Interviewer: What is the target?

Designer: It is bS20, a protein of the small ribosomal subunit, from Anaplasma marginale.

Interviewer: The target sequence is MPNHSSAKKMVRVIKERTFSNRVRKSRVRNSVKKFLAVLESKGHLEDAVTAFRAAESNIHKCVNKGVMHRNTAARKVKSLAAKLKAFDLSLQGTST

The starting binder, a nanobody numbered sequentially along its chain, is EVQLVESGGGLVQAGGSLRLSCVASGITSSSFIVAWYRQPPGNERDWVATIFRYISDYADSVKGRFTVSRDNAKNTLYLQMNSLEPEDTATYYCWDYFSGIWGQGTLVTVSS

Predicted complex (target, then binder):
């Protein structure tokens, strides 16, 4: 059982940083999930754009805090934008 | 390949108005999603507005003062900026969500 004050401090600092990063990543995942749910429920385009923006905002916060690499964030945002574009096309009366 | 070119930046007095343009080339669909961002001197890029078709969304700091619009025939996105304040001083960028391409930016300076 470790009783080293230094080692205990290091473990706690790592856990706190890991927890904050998990919260930020969870916010991204949850906002992406909400966006996809709007698309699946055939919601209004306004709701889809709003949810997309919320997801993008959370992704940018992860980049700003060093939680997500810039290139990873760019790929995620591009993927979400493609889904929004496909949803828009389906609203133009191309689905049964 | 997608290219975005911003223009319309310049020096303007506080309370004034300015209209920025973003001309997109290489886009063949009227369904592109484009945003305006701005980078104040020494700061990060901040989101300003997004437009997709007729739907627009704005940062709280610019609501009621800025209006984004598009002209599909010209593949051009506009940002109408009214009631400008010194804190609006920044390099303004347009950004295409689908391609991930940024424009080169246009500098707006608002003096008091």

Where is the site?

Designer: It lies on the target's helices, where hydrophobic L45, V49, F52, V77, A81 and L84 mix with charged E46, R53, E56, K78, K85 and D88. All structures and binding outcomes here are computed estimates, not measurements.

Interviewer: What does Y97I do? The binder's CDR3 tyrosine touches target F52 and V77 and hydrogen-bonds to E56.

Designer: It is predicted to weaken binding. No reliable pose emerges, perhaps because isoleucine lacks both the ring and the hydroxyl.

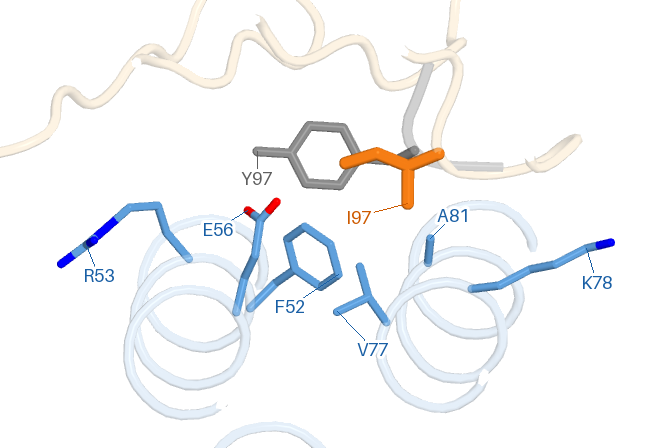
Y97I, with the old side chain gray, the new one orange and target residues, including F52, E56 and V77, blue. In every panel, a dashed line is a polar contact in that particular model; only those that persist from model to model count as bonds in the text.

Interviewer: And F52Y? This CDR2 phenylalanine rests against target L45, V49, L84 and D88.

Designer: Predicted binding is about the same. Tyrosine adds a hydrogen bond to D88, but binder S31 and I33 each lose a contact, possibly offsetting it.

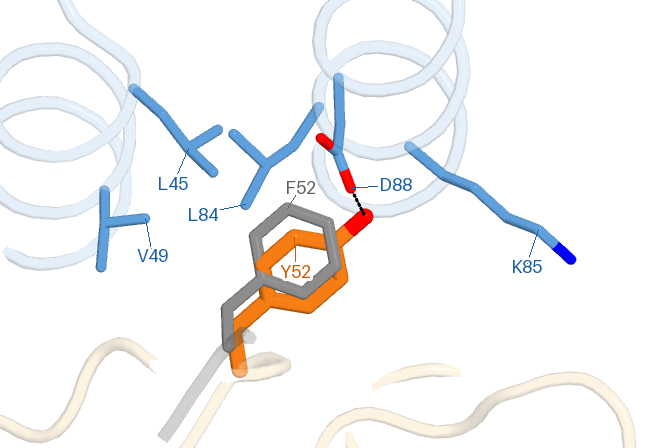
F52Y beside target L45, V49, L84 and D88.

Interviewer: Binder R53, in CDR2, forms a salt bridge with target D88. What about R53F?

Designer: That is predicted to weaken binding greatly. The model finds no convincing pose, plausibly because a neutral ring cannot pair with the aspartate's charge.

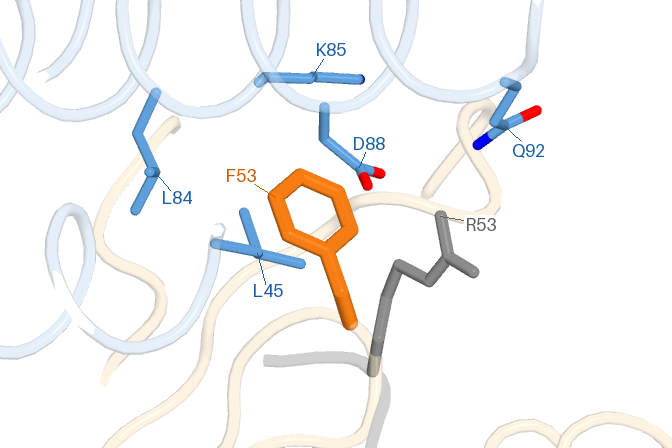
R53F on the earlier pose, near target D88 and Q92.

Interviewer: What if R53M replaces that same partner of D88?

Designer: Again, binding is predicted to weaken sharply, with no dependable pose. Methionine is long and flexible like arginine, which suggests the charged tip is what matters.

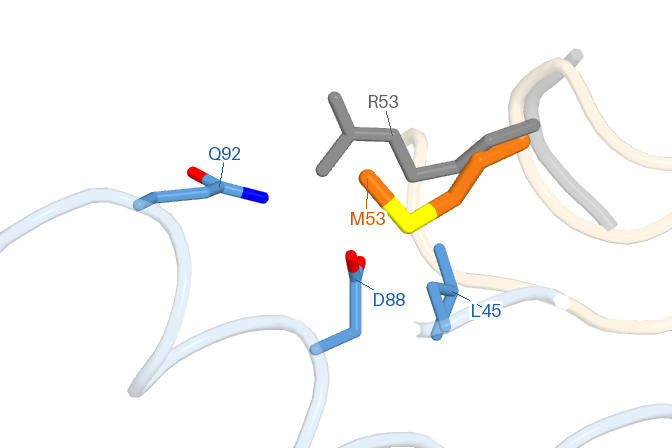
R53M on the earlier pose, near target D88 and Q92.

Interviewer: How does F98R fare? The CDR3 phenylalanine touches target A82.

Designer: The edit is predicted to weaken binding. Its pose is uncertain, but a positive charge probably suits neither the alanine surface nor nearby target K85.

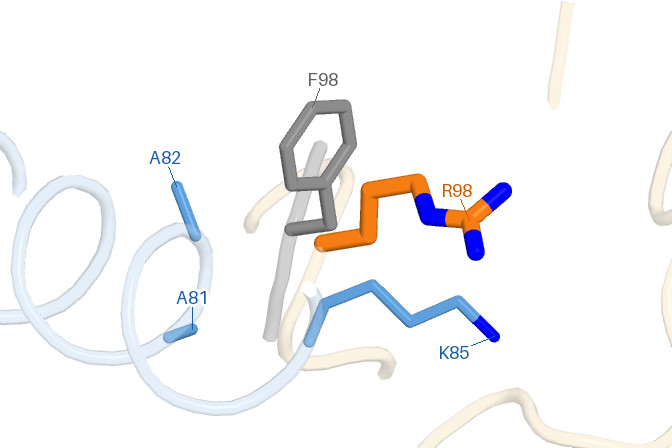
F98R beside target A81, A82 and K85.

Interviewer: In CDR1, I33 contacts target A81 and L84. What does I33L do?

Designer: It is predicted to strengthen binding and becomes the best design so far. Leucine keeps A81 and trades L84 for target F52, perhaps because branching farther from the backbone fits better. Binder D57 also gains contact with target R53.

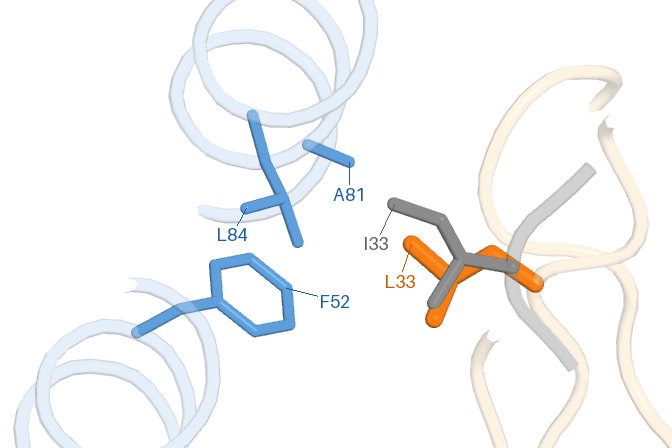
I33L beside target F52, A81 and L84.

Interviewer: And G100Q, at a CDR3 glycine with no steady target contact?

Designer: This one is predicted to strengthen binding greatly, so it carries forward. Glutamine lies against target K78, probably adding contact surface that glycine cannot offer. Binder Y54 also gains a hydrogen bond to target E46.

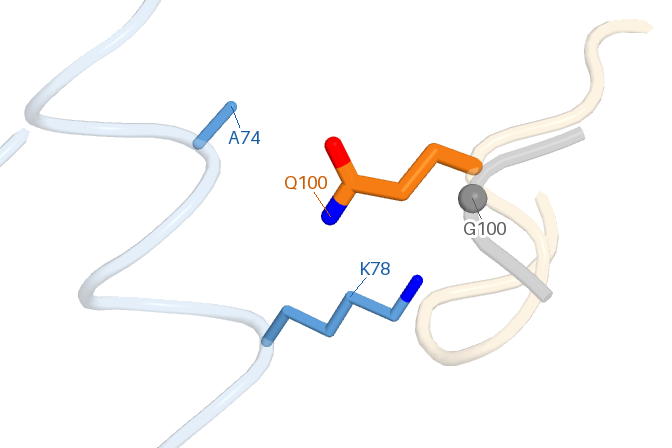
G100Q beside target A74 and K78.

Interviewer: What about S31T, T50E, I55A and D57E together? Binder S31 hydrogen-bonds to target D88, and I55 touches L45, E46 and V49. Binder T50 and D57 meet target R53, the aspartate through a salt bridge.

Designer: The set is predicted to weaken binding. Binder T31 only grazes D88, A55 keeps its partners, and E57 hydrogen-bonds to target T50 but lacks the salt bridge. Binder E50 sits near target E56 and may be repelled, though no edit is isolated.

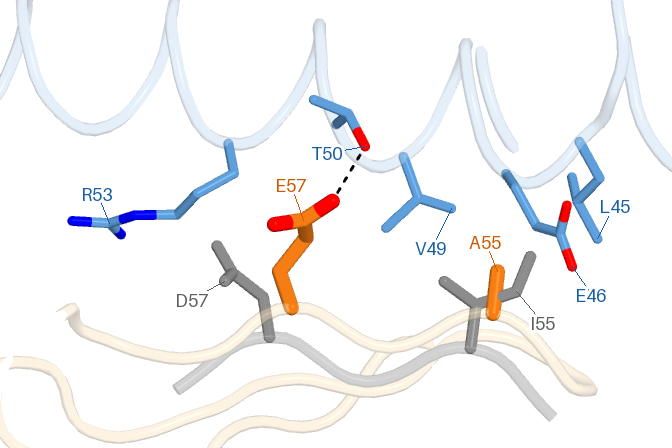
I55A and D57E beside target L45, E46, V49, T50 and R53.

Interviewer: What happens with F52L, where the binder's ring meets target L45, V49, L84 and D88?

Designer: Binding is predicted to weaken. Leucine keeps all four partners, but binder Y54 loses target E46 and binder D57 loses its salt bridge. The smaller side chain may let CDR2 shift.

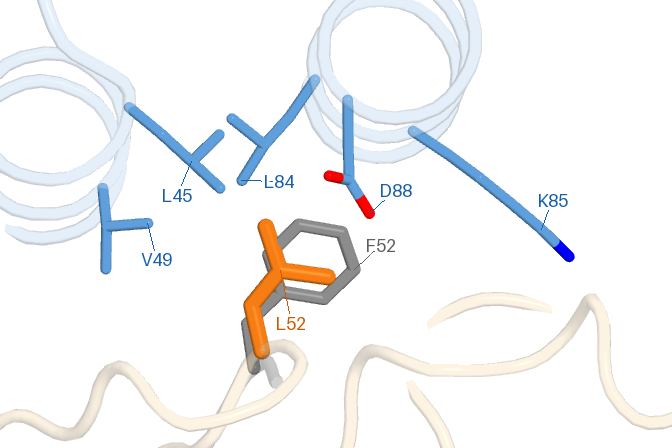
F52L beside target L45, V49, L84 and D88.

Interviewer: Take Y54N, I55V, D57L and F98L. Binder Y54 hydrogen-bonds to target E46, I55 touches L45, E46 and V49, and D57 pairs with target R53. Binder F98 contacts A81 and K85, with a backbone hydrogen bond to K78.

Designer: Predicted binding hardly changes, so these edits are not kept. Binder L57 meets target V49 and R53, L98 adds A82, and V55 keeps its partners, while N54 only brushes L45. New hydrophobic contact may balance the lost polar bonds.

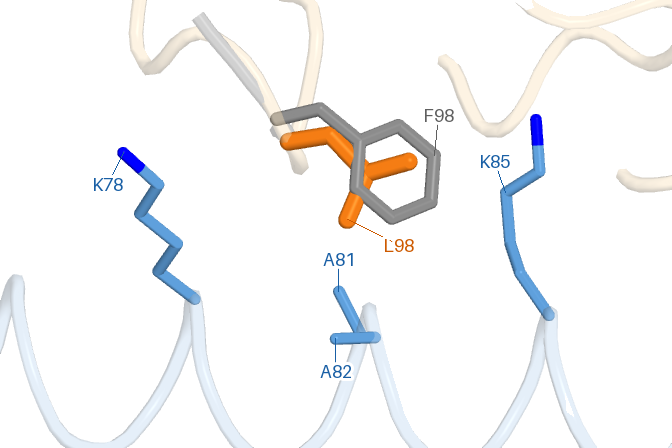
F98L beside target K78, A81, A82 and K85.

Interviewer: And Y97H, at the tyrosine touching target F52, E56 and V77?

Designer: It is predicted to weaken binding. Histidine keeps F52 and the hydrogen bond to E56 but misses V77, and binder Y54 loses its bond to E46. The larger ring's reach seems to matter too.

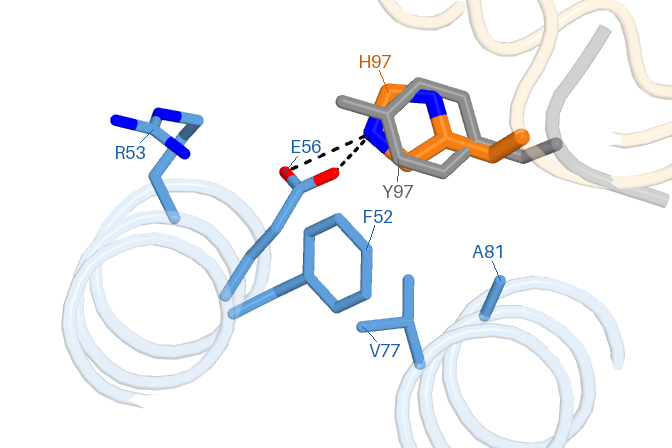
Y97H beside target F52, E56 and V77.

Interviewer: Suppose F52L, I55V, D57L and F98L come together. Binder F52 and I55 cover the patch around target L45 and V49, D57 pairs with target R53, and F98 contacts K78, A81 and K85.

Designer: Together they are predicted to strengthen binding, giving the best design so far. Binder L52 and V55 share target V49 with L57, which also touches target T50 and R53, while L98 covers A81, A82 and K85. These aliphatic side chains may fit well as a group. F52L alone is unfavorable in the predictions, so context evidently matters.

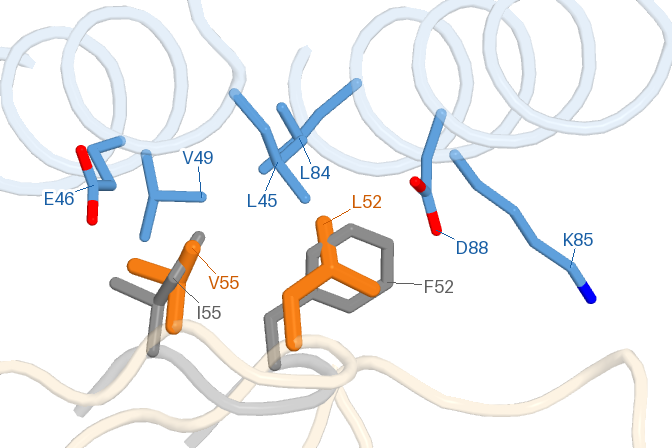
F52L and I55V beside target L45, E46, V49, L84 and D88.

Interviewer: What of T28G, at a CDR1 position without steady target contact?

Designer: Predicted binding stays level. Glycine makes no contact either, and binder Y37 loses a hydrogen bond to target H60 at no apparent cost.

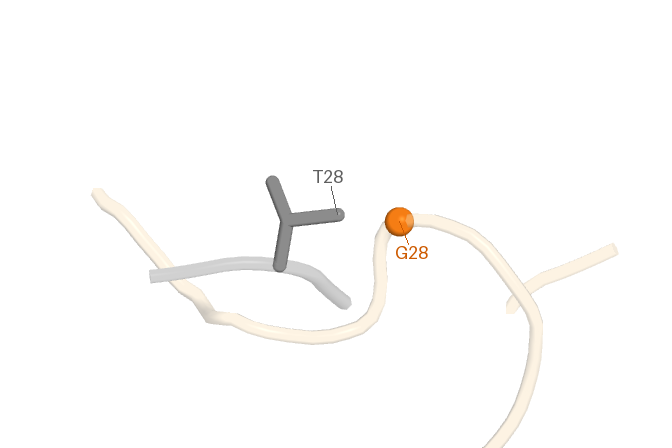
T28G, with the old binder laid onto the new pose and no target residue close enough to draw.

Interviewer: And V34M, another CDR1 residue with no steady partner on the target?

Designer: No real change in binding is predicted, probably because methionine also stays out of the interface.

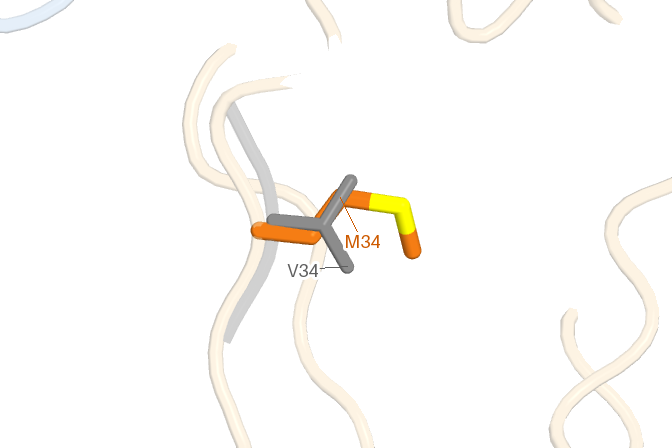
V34M, with no target residue close enough to draw.

Interviewer: Binder S56, in CDR2, has no lasting target contact. Does S56T matter?

Designer: It leaves predicted binding much as it is. Threonine's extra methyl group finds nothing on the target to touch.

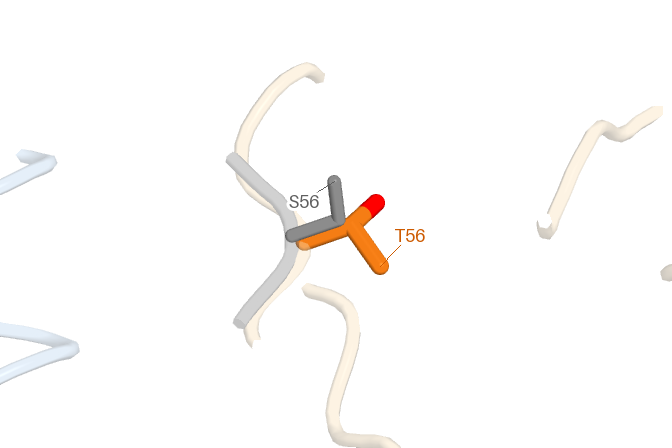
S56T, with no target residue close enough to draw.

Interviewer: How about S30R, L33I, L57F and L98P? Binder S30 has no steady contact, L33 touches target F52, A81 and L84, L57 touches target V49, T50 and R53, and L98 touches A81, A82 and K85.

Designer: They are predicted to weaken binding severely. No trustworthy pose remains to show why. Three packing leucines change at once, and proline may distort CDR3, but the blame cannot be divided.

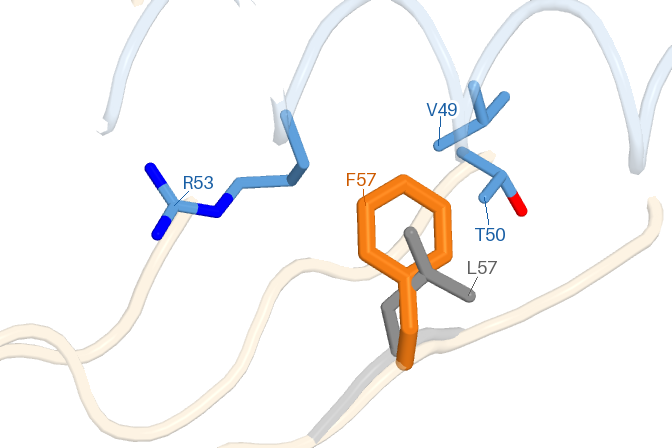
L57F on the earlier pose, near target V49, T50 and R53.

Interviewer: Consider S30N, R53G, Y54H and Y97L. Binder S30 has no steady partner, R53 meets target D88 and Q92, Y54 touches L45, and Y97 meets target F52, E56 and V77.

Designer: This combination is predicted to weaken binding. Binder N30 and G53 make no steady contact, H54 keeps L45, and L97 retains only target F52. Losing both the D88 salt bridge and Y97's bond to E56 is a likely cause, though neither is isolated here.

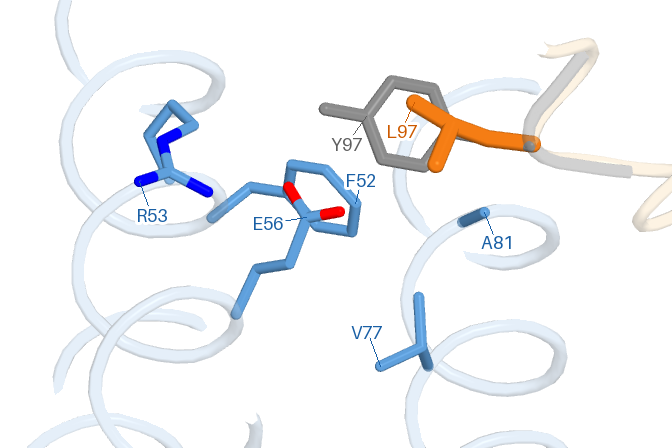
Y97L beside target F52, E56 and V77.

Interviewer: What does S31I do? The CDR1 serine now just grazes target K85.

Designer: Binding is predicted to hold steady. Isoleucine finds no lasting contact, and although binder F32 picks up target K85 and D88, that seems to add little.

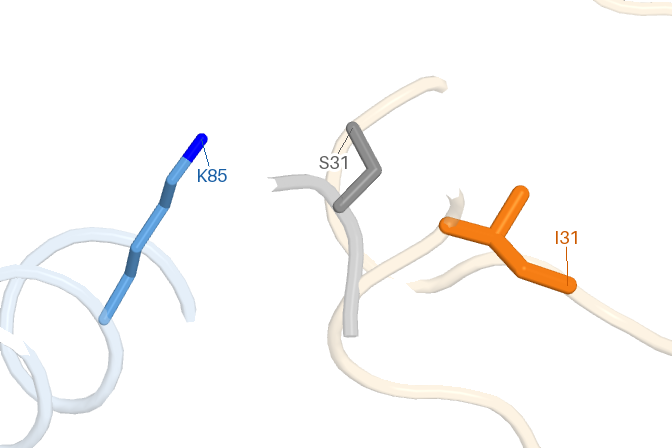
S31I beside target K85.

Interviewer: And L33F, L52M, V55D and Y97F? Binder L33 touches target F52, A81 and L84, while L52 touches V49, L84 and D88. Binder V55 meets L45, E46 and V49, and Y97 meets target F52, E56 and V77.

Designer: The group is predicted to weaken binding greatly. Without a credible pose, the reasons are guesses: binder D55 brings negative charge toward target E46, F97 lacks the hydroxyl for E56, and F33 may crowd its neighbors.

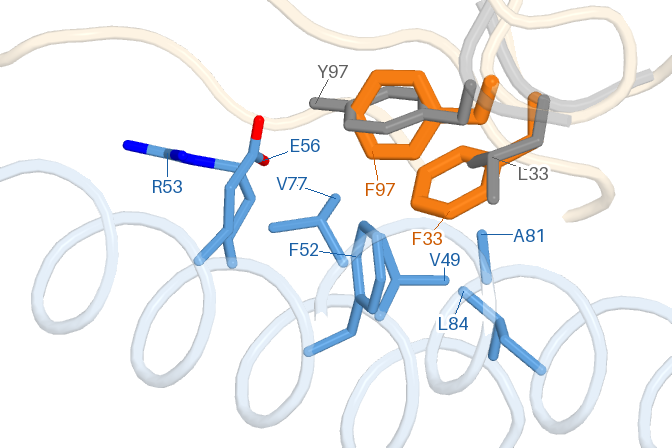
Y97F and L33F on the earlier pose, near target F52, E56, V77, A81 and L84.

Interviewer: Which design is best overall?

Designer: The one carrying I33L, F52L, I55V, D57L, F98L and G100Q. It has a confidently modelled interface and is predicted to bind far more strongly than the start.

Its sequence is EVQLVESGGGLVQAGGSLRLSCVASGITSSSFLVAWYRQPPGNERDWVATILRYVSLYADSVKGRFTVSRDNAKNTLYLQMNSLEPEDTATYYCWDYLSQIWGQGTLVTVSS

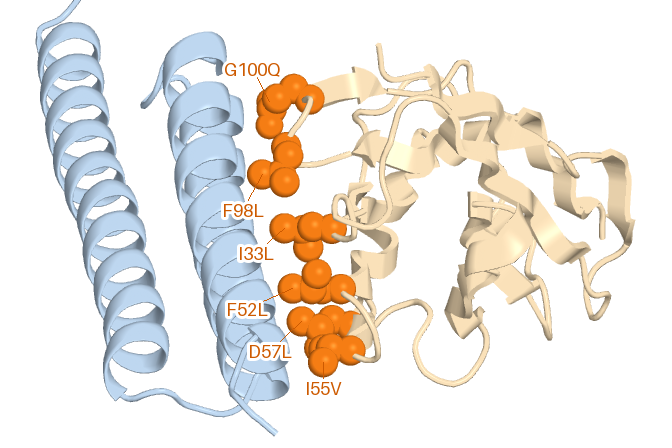
The final complex, with the target pale blue, the binder pale orange and the changed side chains as orange spheres.

Interviewer: What does this target want from a binder?

Designer: The predictions favor two anchors aimed at acidic residues: arginine at binder position 53, pairing with target D88, and tyrosine at 97, bonding to target E56 while covering F52 and V77. They also favor leucine at binder position 33 against target F52, A81 and L84, and glutamine at 100 against K78.

Binder L52, V55, L57 and L98 are favored as a set, the first three around target V49 and the last over A81 and A82. In the binder's framework, Y37 hydrogen-bonds to target E56 and H60, and W47 lies against target R53.

The predictions argue against removing the charge at binder position 53, shrinking Y97 or putting arginine at 98. More tentatively, they discourage acidic side chains near target E46 or E56. The edits at binder positions 28, 31, 34 and 56, with little or no target contact, make almost no predicted difference on their own.